Scientist: How does a nanobody grip a site where greasy leucines and valines sit among charged side chains and exposed loop backbone? The target is Middle expressed protein 1, from an unclassified Caudoviricetes phage.

Target sequence: MLKEEFVFSYEALAKLEDMGIYFAELDVRSYIDLVNFFWACSDDKYTKEQILKAVLGGKIPVTVSEIIDNYVNDSSKK

Starting nanobody: EVQLLESGGGLVQAGDSLRLSCAASGRNFTTGIMGWFRQAPGKEREFVAAIIMSDGSTYYADSVKGRFTISRDNAKNTVYLQMNSLKPEDTAIYYCAALALVYDYSSGDYVWQNYWGQGTQVTVSS

Colleague: It has to cover the nonpolar patches without stranding polar groups. Every structure and outcome here is a computational prediction, and none has been measured. Numbering runs sequentially along each chain, with no antibody scheme.

Scientist: Take L99F/Y110F, in CDR3. The binder's Leu99 rests on target Val55, and its Tyr110 on target Arg29.

Colleague: This mutant ranks far worse than the start and has no reliable placement on the target. A ring at 99 may be too bulky, or the lost hydroxyl may matter.

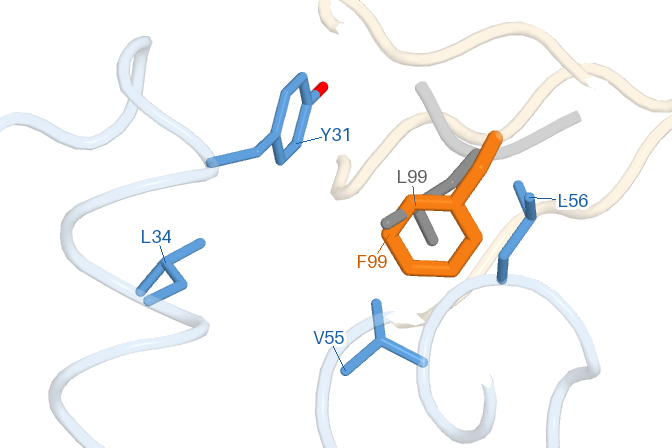
L99F beside target Tyr31, Leu34, Val55 and Leu56, with the old side chain gray, the new one orange and target residues blue. Here and below, any dashes link polar atoms that lie close in one sampled model; the text counts only contacts that most of the models share.

Scientist: What about G32E/L101F? Binder Gly32, in CDR1, has no steady contact, while Leu101, in CDR3, touches target Arg29.

Colleague: Predicted binding is stronger, making this the running best. Glu32 lies against target Tyr31 and Phe101 stays on Arg29, though binder Tyr110 loses that contact. Added coverage of the target loop probably helps, but either edit could be responsible.

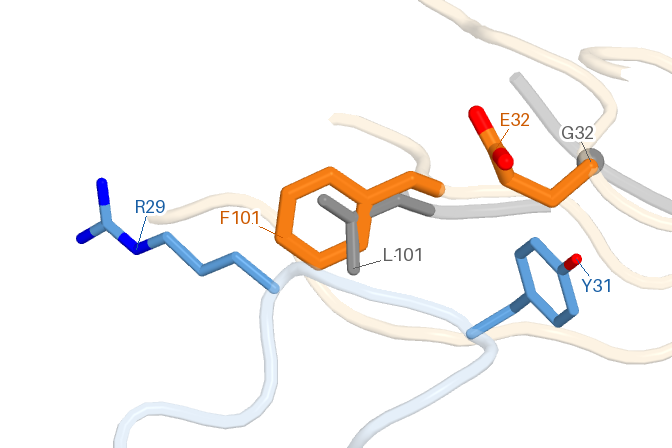
G32E/L101F with target Arg29 and Tyr31.

Scientist: On top of those, I52R/W112H? The binder's CDR2 Ile52 began against target Tyr31. Its CDR3 Trp112 covers target Arg29, Ser30, Tyr31 and Leu34 and hydrogen-bonds to the Val28 backbone.

Colleague: It ranks better, so all four edits carry forward as the running best. Arg52 forms a salt bridge with target Asp33 and leans on target Leu52. The smaller His112 keeps Tyr31 and Leu34 and bonds to target Ile32's backbone instead. Both plausibly suit the loop's polar groups. In this model, binder Glu32 also hydrogen-bonds to Tyr31.

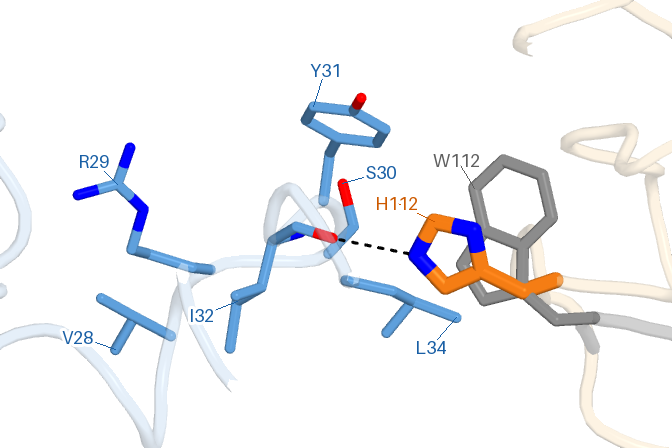
W112H along the target stretch from Val28 to Ile32, plus Leu34.

Scientist: How does I33R/F101S fare? Binder Ile33, in CDR1, sits on target Leu52 and Leu56, and Phe101 now lies over target Ser30 and Tyr31.

Colleague: Far worse than the running best, with no dependable binding geometry. Putting a charge against leucines could be costly, as could removing the ring.

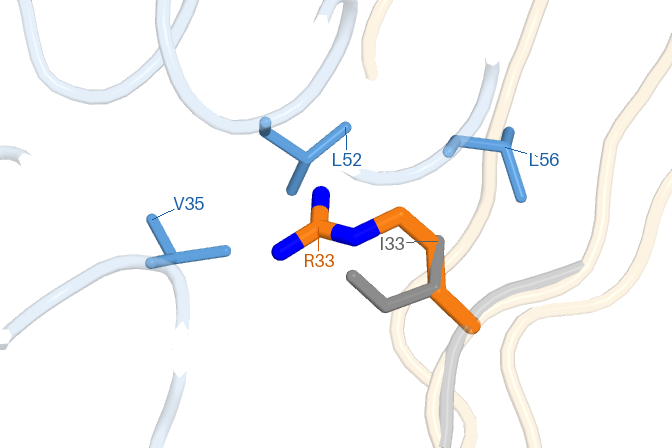
I33R laid onto the earlier pose, near target Val35, Leu52 and Leu56.

Scientist: Suppose those same contacts stay nonpolar, with I33F/F101L.

Colleague: Predicted binding is much weaker. Phe33 touches target Val35 and Leu52 but misses Leu56, Leu101 keeps only target Tyr31, and binder Tyr59 loses target Glu49. Shape seems to matter as well as greasiness.

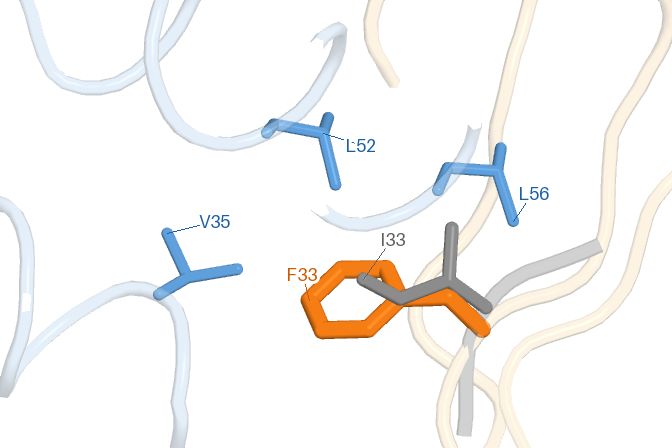
I33F with target Val35, Leu52 and Leu56.

Scientist: And R52W/H112Q? Binder Arg52 pairs with target Asp33, while His112 meets target Tyr31, Leu34 and the Ile32 backbone.

Colleague: That one ranks worse. Trp52 retains target Leu52 but cannot form the salt bridge. Gln112 keeps the backbone bond and Leu34 while giving up Tyr31, and binder Leu99 comes off target Val55. Any of these losses could contribute.

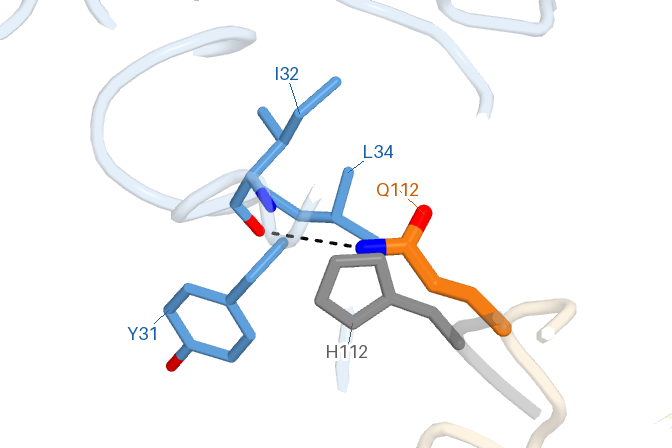
H112Q with target Tyr31, Ile32 and Leu34.

Scientist: E32M/R52Y replaces the binder's glutamate bonded to target Tyr31 and its arginine paired with target Asp33.

Colleague: Predicted binding is weaker. Met32 still touches Tyr31 and Tyr52 touches target Leu52, but both polar links disappear. Binder His112 also leaves Tyr31, while Asp109 gains contact with target Arg29. Nonpolar contact alone appears to be a poor substitute.

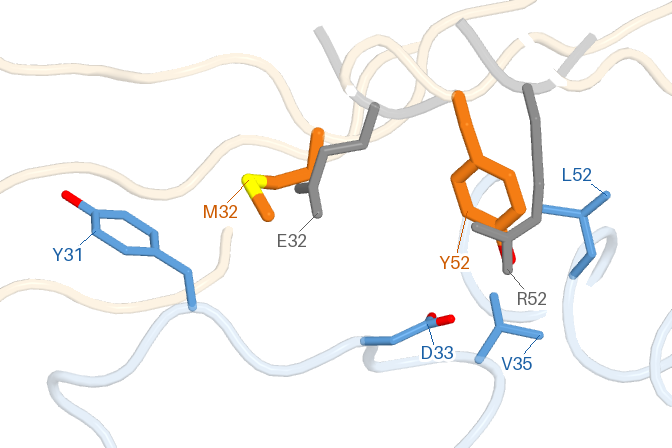
E32M/R52Y with target Tyr31, Asp33, Val35 and Leu52.

Scientist: Consider Y59F/N114A. The binder's CDR2 Tyr59 lies against target Glu49 and Leu52, and its CDR3 Asn114 hydrogen-bonds to the backbone of target Val55 and Leu56.

Colleague: The mutant ranks far worse, and its position is uncertain. Alanine's side chain cannot make those bonds, a likely cost, although the missing tyrosine hydroxyl may count too.

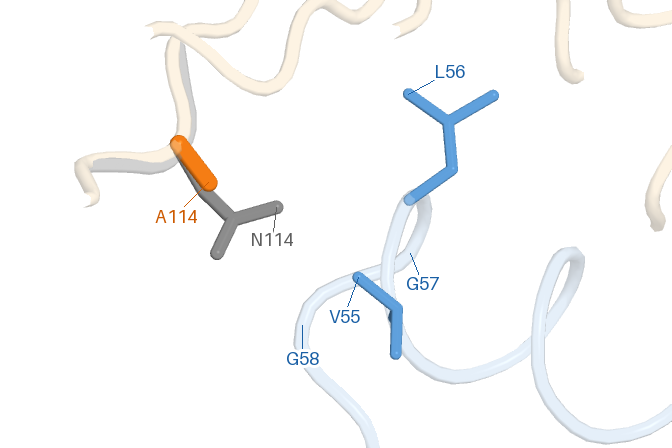
N114A laid onto the earlier pose, beside target Val55, Leu56, Gly57 and Gly58.

Scientist: What happens with Y59Q/Y110R? Binder Tyr59 has those two contacts, whereas Tyr110 only grazes target Ser30.

Colleague: Predicted binding becomes much weaker. The nanobody shifts, with Gln59 still reaching target Glu49 and Leu52 and Arg110 finding no stable partner. The individual contacts do little to explain the drop.

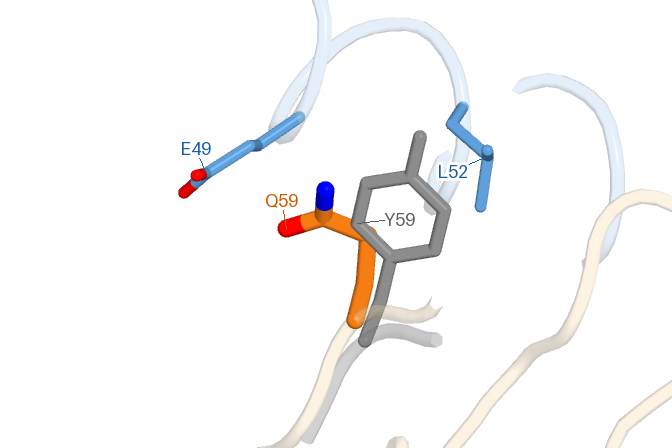
Y59Q with target Glu49 and Leu52.

Scientist: Then G35S/Y110N? Both old binder residues make only glancing contact, CDR1's Gly35 with target Leu56 and Tyr110 with target Ser30.

Colleague: It ranks far worse, and the complex cannot be modelled with confidence. Glycine may leave room for Leu56, or Tyr110 may support the shape of CDR3.

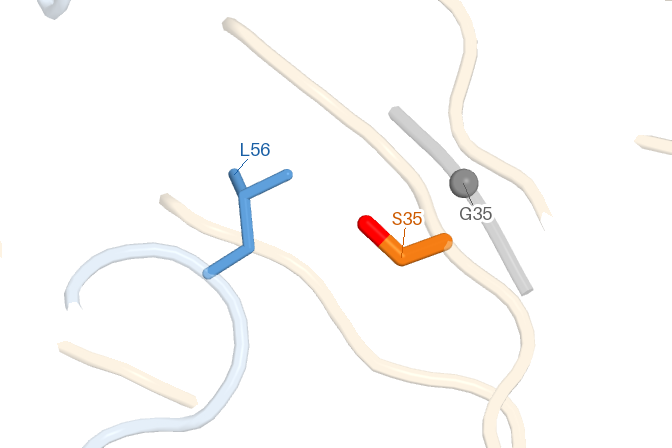
G35S beside target Leu56.

Scientist: Y59W/A98S enlarges the binder's ring on target Glu49 and Leu52, and changes a CDR3 alanine that just brushes target Leu56.

Colleague: Here predicted binding is much weaker. Trp59 keeps Leu52 but loses Glu49, Ser98 still only brushes Leu56, and binder Glu32 loses its hydrogen bond to target Tyr31. The larger ring may unsettle the fit, though serine could share the blame.

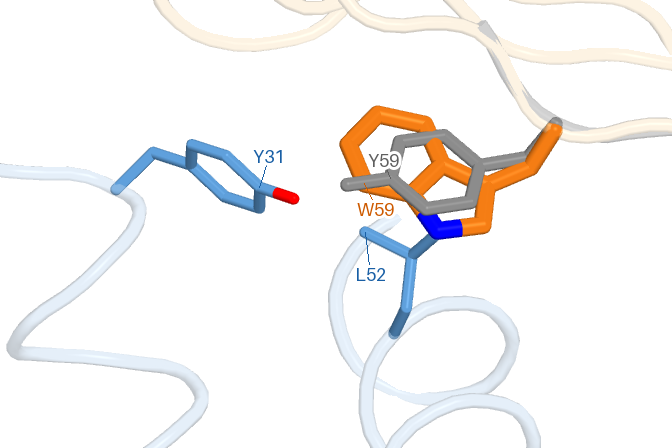
Y59W with target Tyr31 and Leu52, the old binder laid onto the new pose.

Scientist: What of Y59I/H112E? That removes the binder's rings against target Glu49 and Leu52, and against target Tyr31, Leu34 and Ile32.

Colleague: It ranks far worse, without a trustworthy pose. Glutamate would bring negative charge to a partly nonpolar spot near target Asp33, and isoleucine lacks tyrosine's reach. Either could hurt.

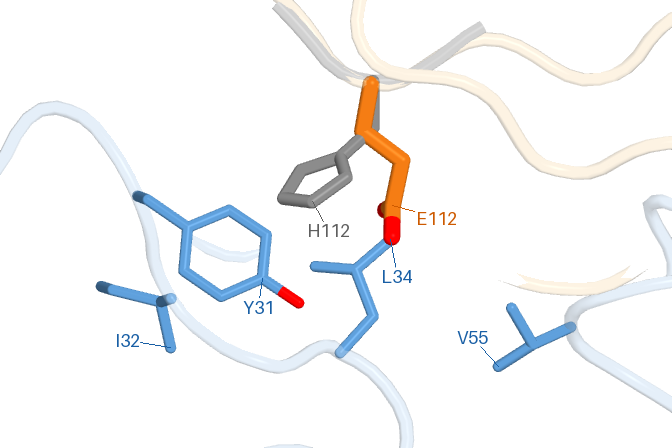
H112E laid onto the earlier pose, near target Tyr31, Ile32, Leu34 and Val55.

Scientist: G35D/N114D puts acids where the binder's glycine skims target Leu56 and its asparagine bonds to the Val55 and Leu56 backbone.

Colleague: Predicted binding is far weaker, and no clear arrangement emerges. Aspartate cannot donate hydrogen bonds as asparagine does, and burying charge beside Leu56 would probably be expensive.

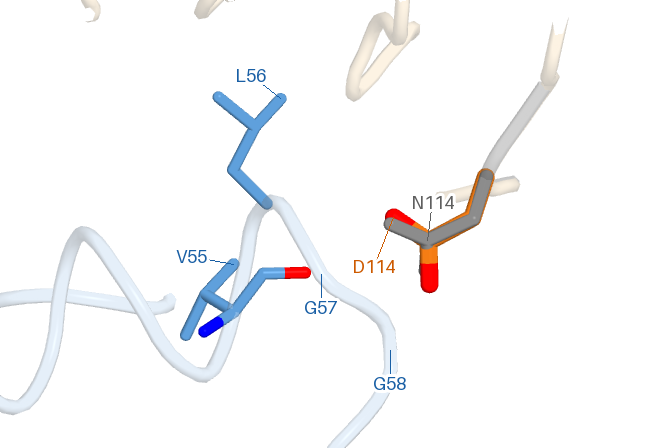
N114D laid onto the earlier pose, beside target Val55, Leu56, Gly57 and Gly58.

Scientist: F101L/H112W restores two starting residues. Binder Phe101 covers target Ser30 and Tyr31, and His112 holds target Tyr31, Leu34 and Ile32.

Colleague: The mutant ranks far worse and cannot be placed reliably. Both residues were accommodated at the start, so their fit may depend on the accompanying Glu32 and Arg52 in the binder.

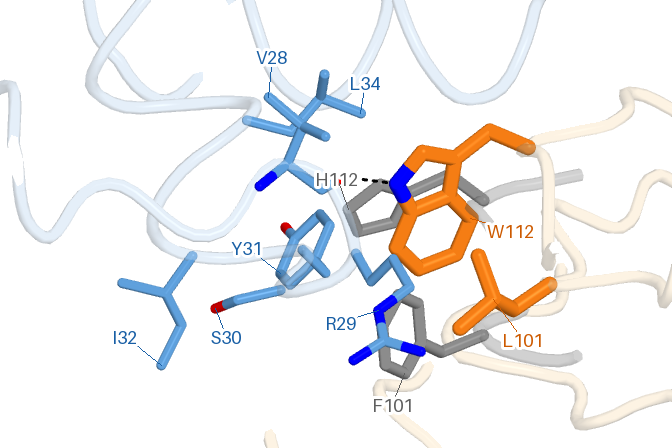
F101L/H112W along the target stretch from Val28 to Ile32, plus Leu34.

Scientist: How about Y59K/L99F? Binder Tyr59 meets target Glu49 and Leu52, and Leu99 nestles against target Leu34 and Val55.

Colleague: Predicted binding is much weaker, with the docking uncertain. Lysine might have paired with Glu49, but no benefit shows. Both mutants carrying Phe99 fare badly, which suggests crowding without isolating it.

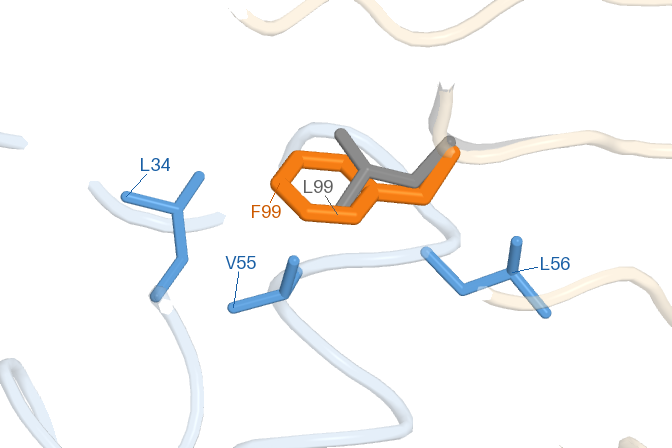
L99F laid onto the earlier pose, near target Leu34, Val55 and Leu56.

Scientist: And E32D/R52V, shortening the binder side chains that bond to target Tyr31 and Asp33?

Colleague: It ranks far worse, with no convincing pose. Aspartate keeps the charge but may fall short of Tyr31, and valine cannot form a salt bridge.

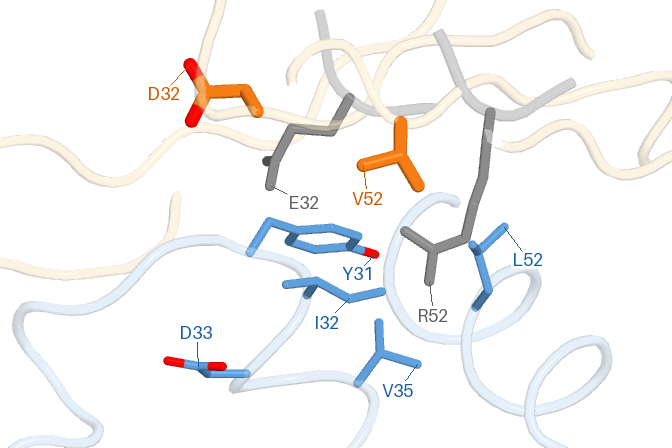
E32D/R52V with target Tyr31, Ile32, Asp33, Val35 and Leu52.

Scientist: Which design comes out best overall?

Colleague: G32E/I52R/L101F/W112H, which ranks far better than the start, with a moderately confident predicted interface.

Final sequence: EVQLLESGGGLVQAGDSLRLSCAASGRNFTTEIMGWFRQAPGKEREFVAAIRMSDGSTYYADSVKGRFTISRDNAKNTVYLQMNSLKPEDTAIYYCAALAFVYDYSSGDYVHQNYWGQGTQVTVSS

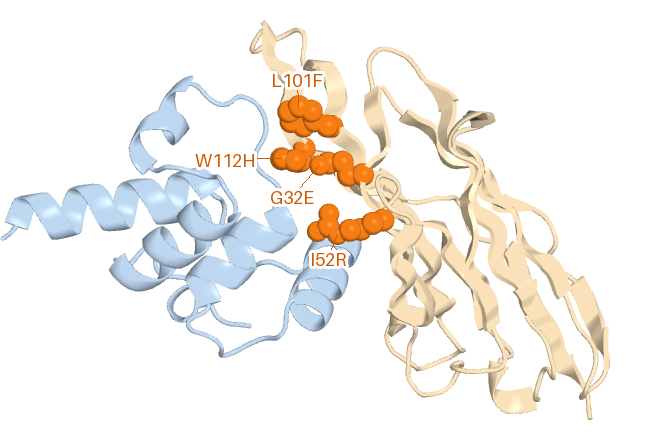
The final complex, with the target pale blue, the binder pale orange and side chains that differ from the start as orange spheres.

Scientist: So what does this target want from a binder?

Colleague: The predictions favor a close-fitting nonpolar core with well-placed polar links, though paired edits leave each residue's share uncertain. Binder Ile33, Ala97 and Leu99 supply aliphatic cover for target Leu34, Leu52, Val55 and Leu56. Framework Phe37, Phe47 and Trp116, never varied, add rings around target Lys53, Leu56 and Gly57, while binder Tyr59 spans target Glu49 and Leu52.

Along the target loop, they favor a long acid at binder position 32 for Tyr31, arginine at 52 for Asp33, an aromatic ring at 101 over Ser30 and Tyr31, and histidine at 112 for the Ile32 backbone. Binder position 114 appears to need a neutral amide for the Val55 and Leu56 backbone.

They disfavor charge or extra bulk in the core, giving up the polar links, and replacing binder Tyr59. Even the binder's lightly engaged Gly35, Ala98 and Tyr110 warrant caution, since every mutant that changes them ranks far worse.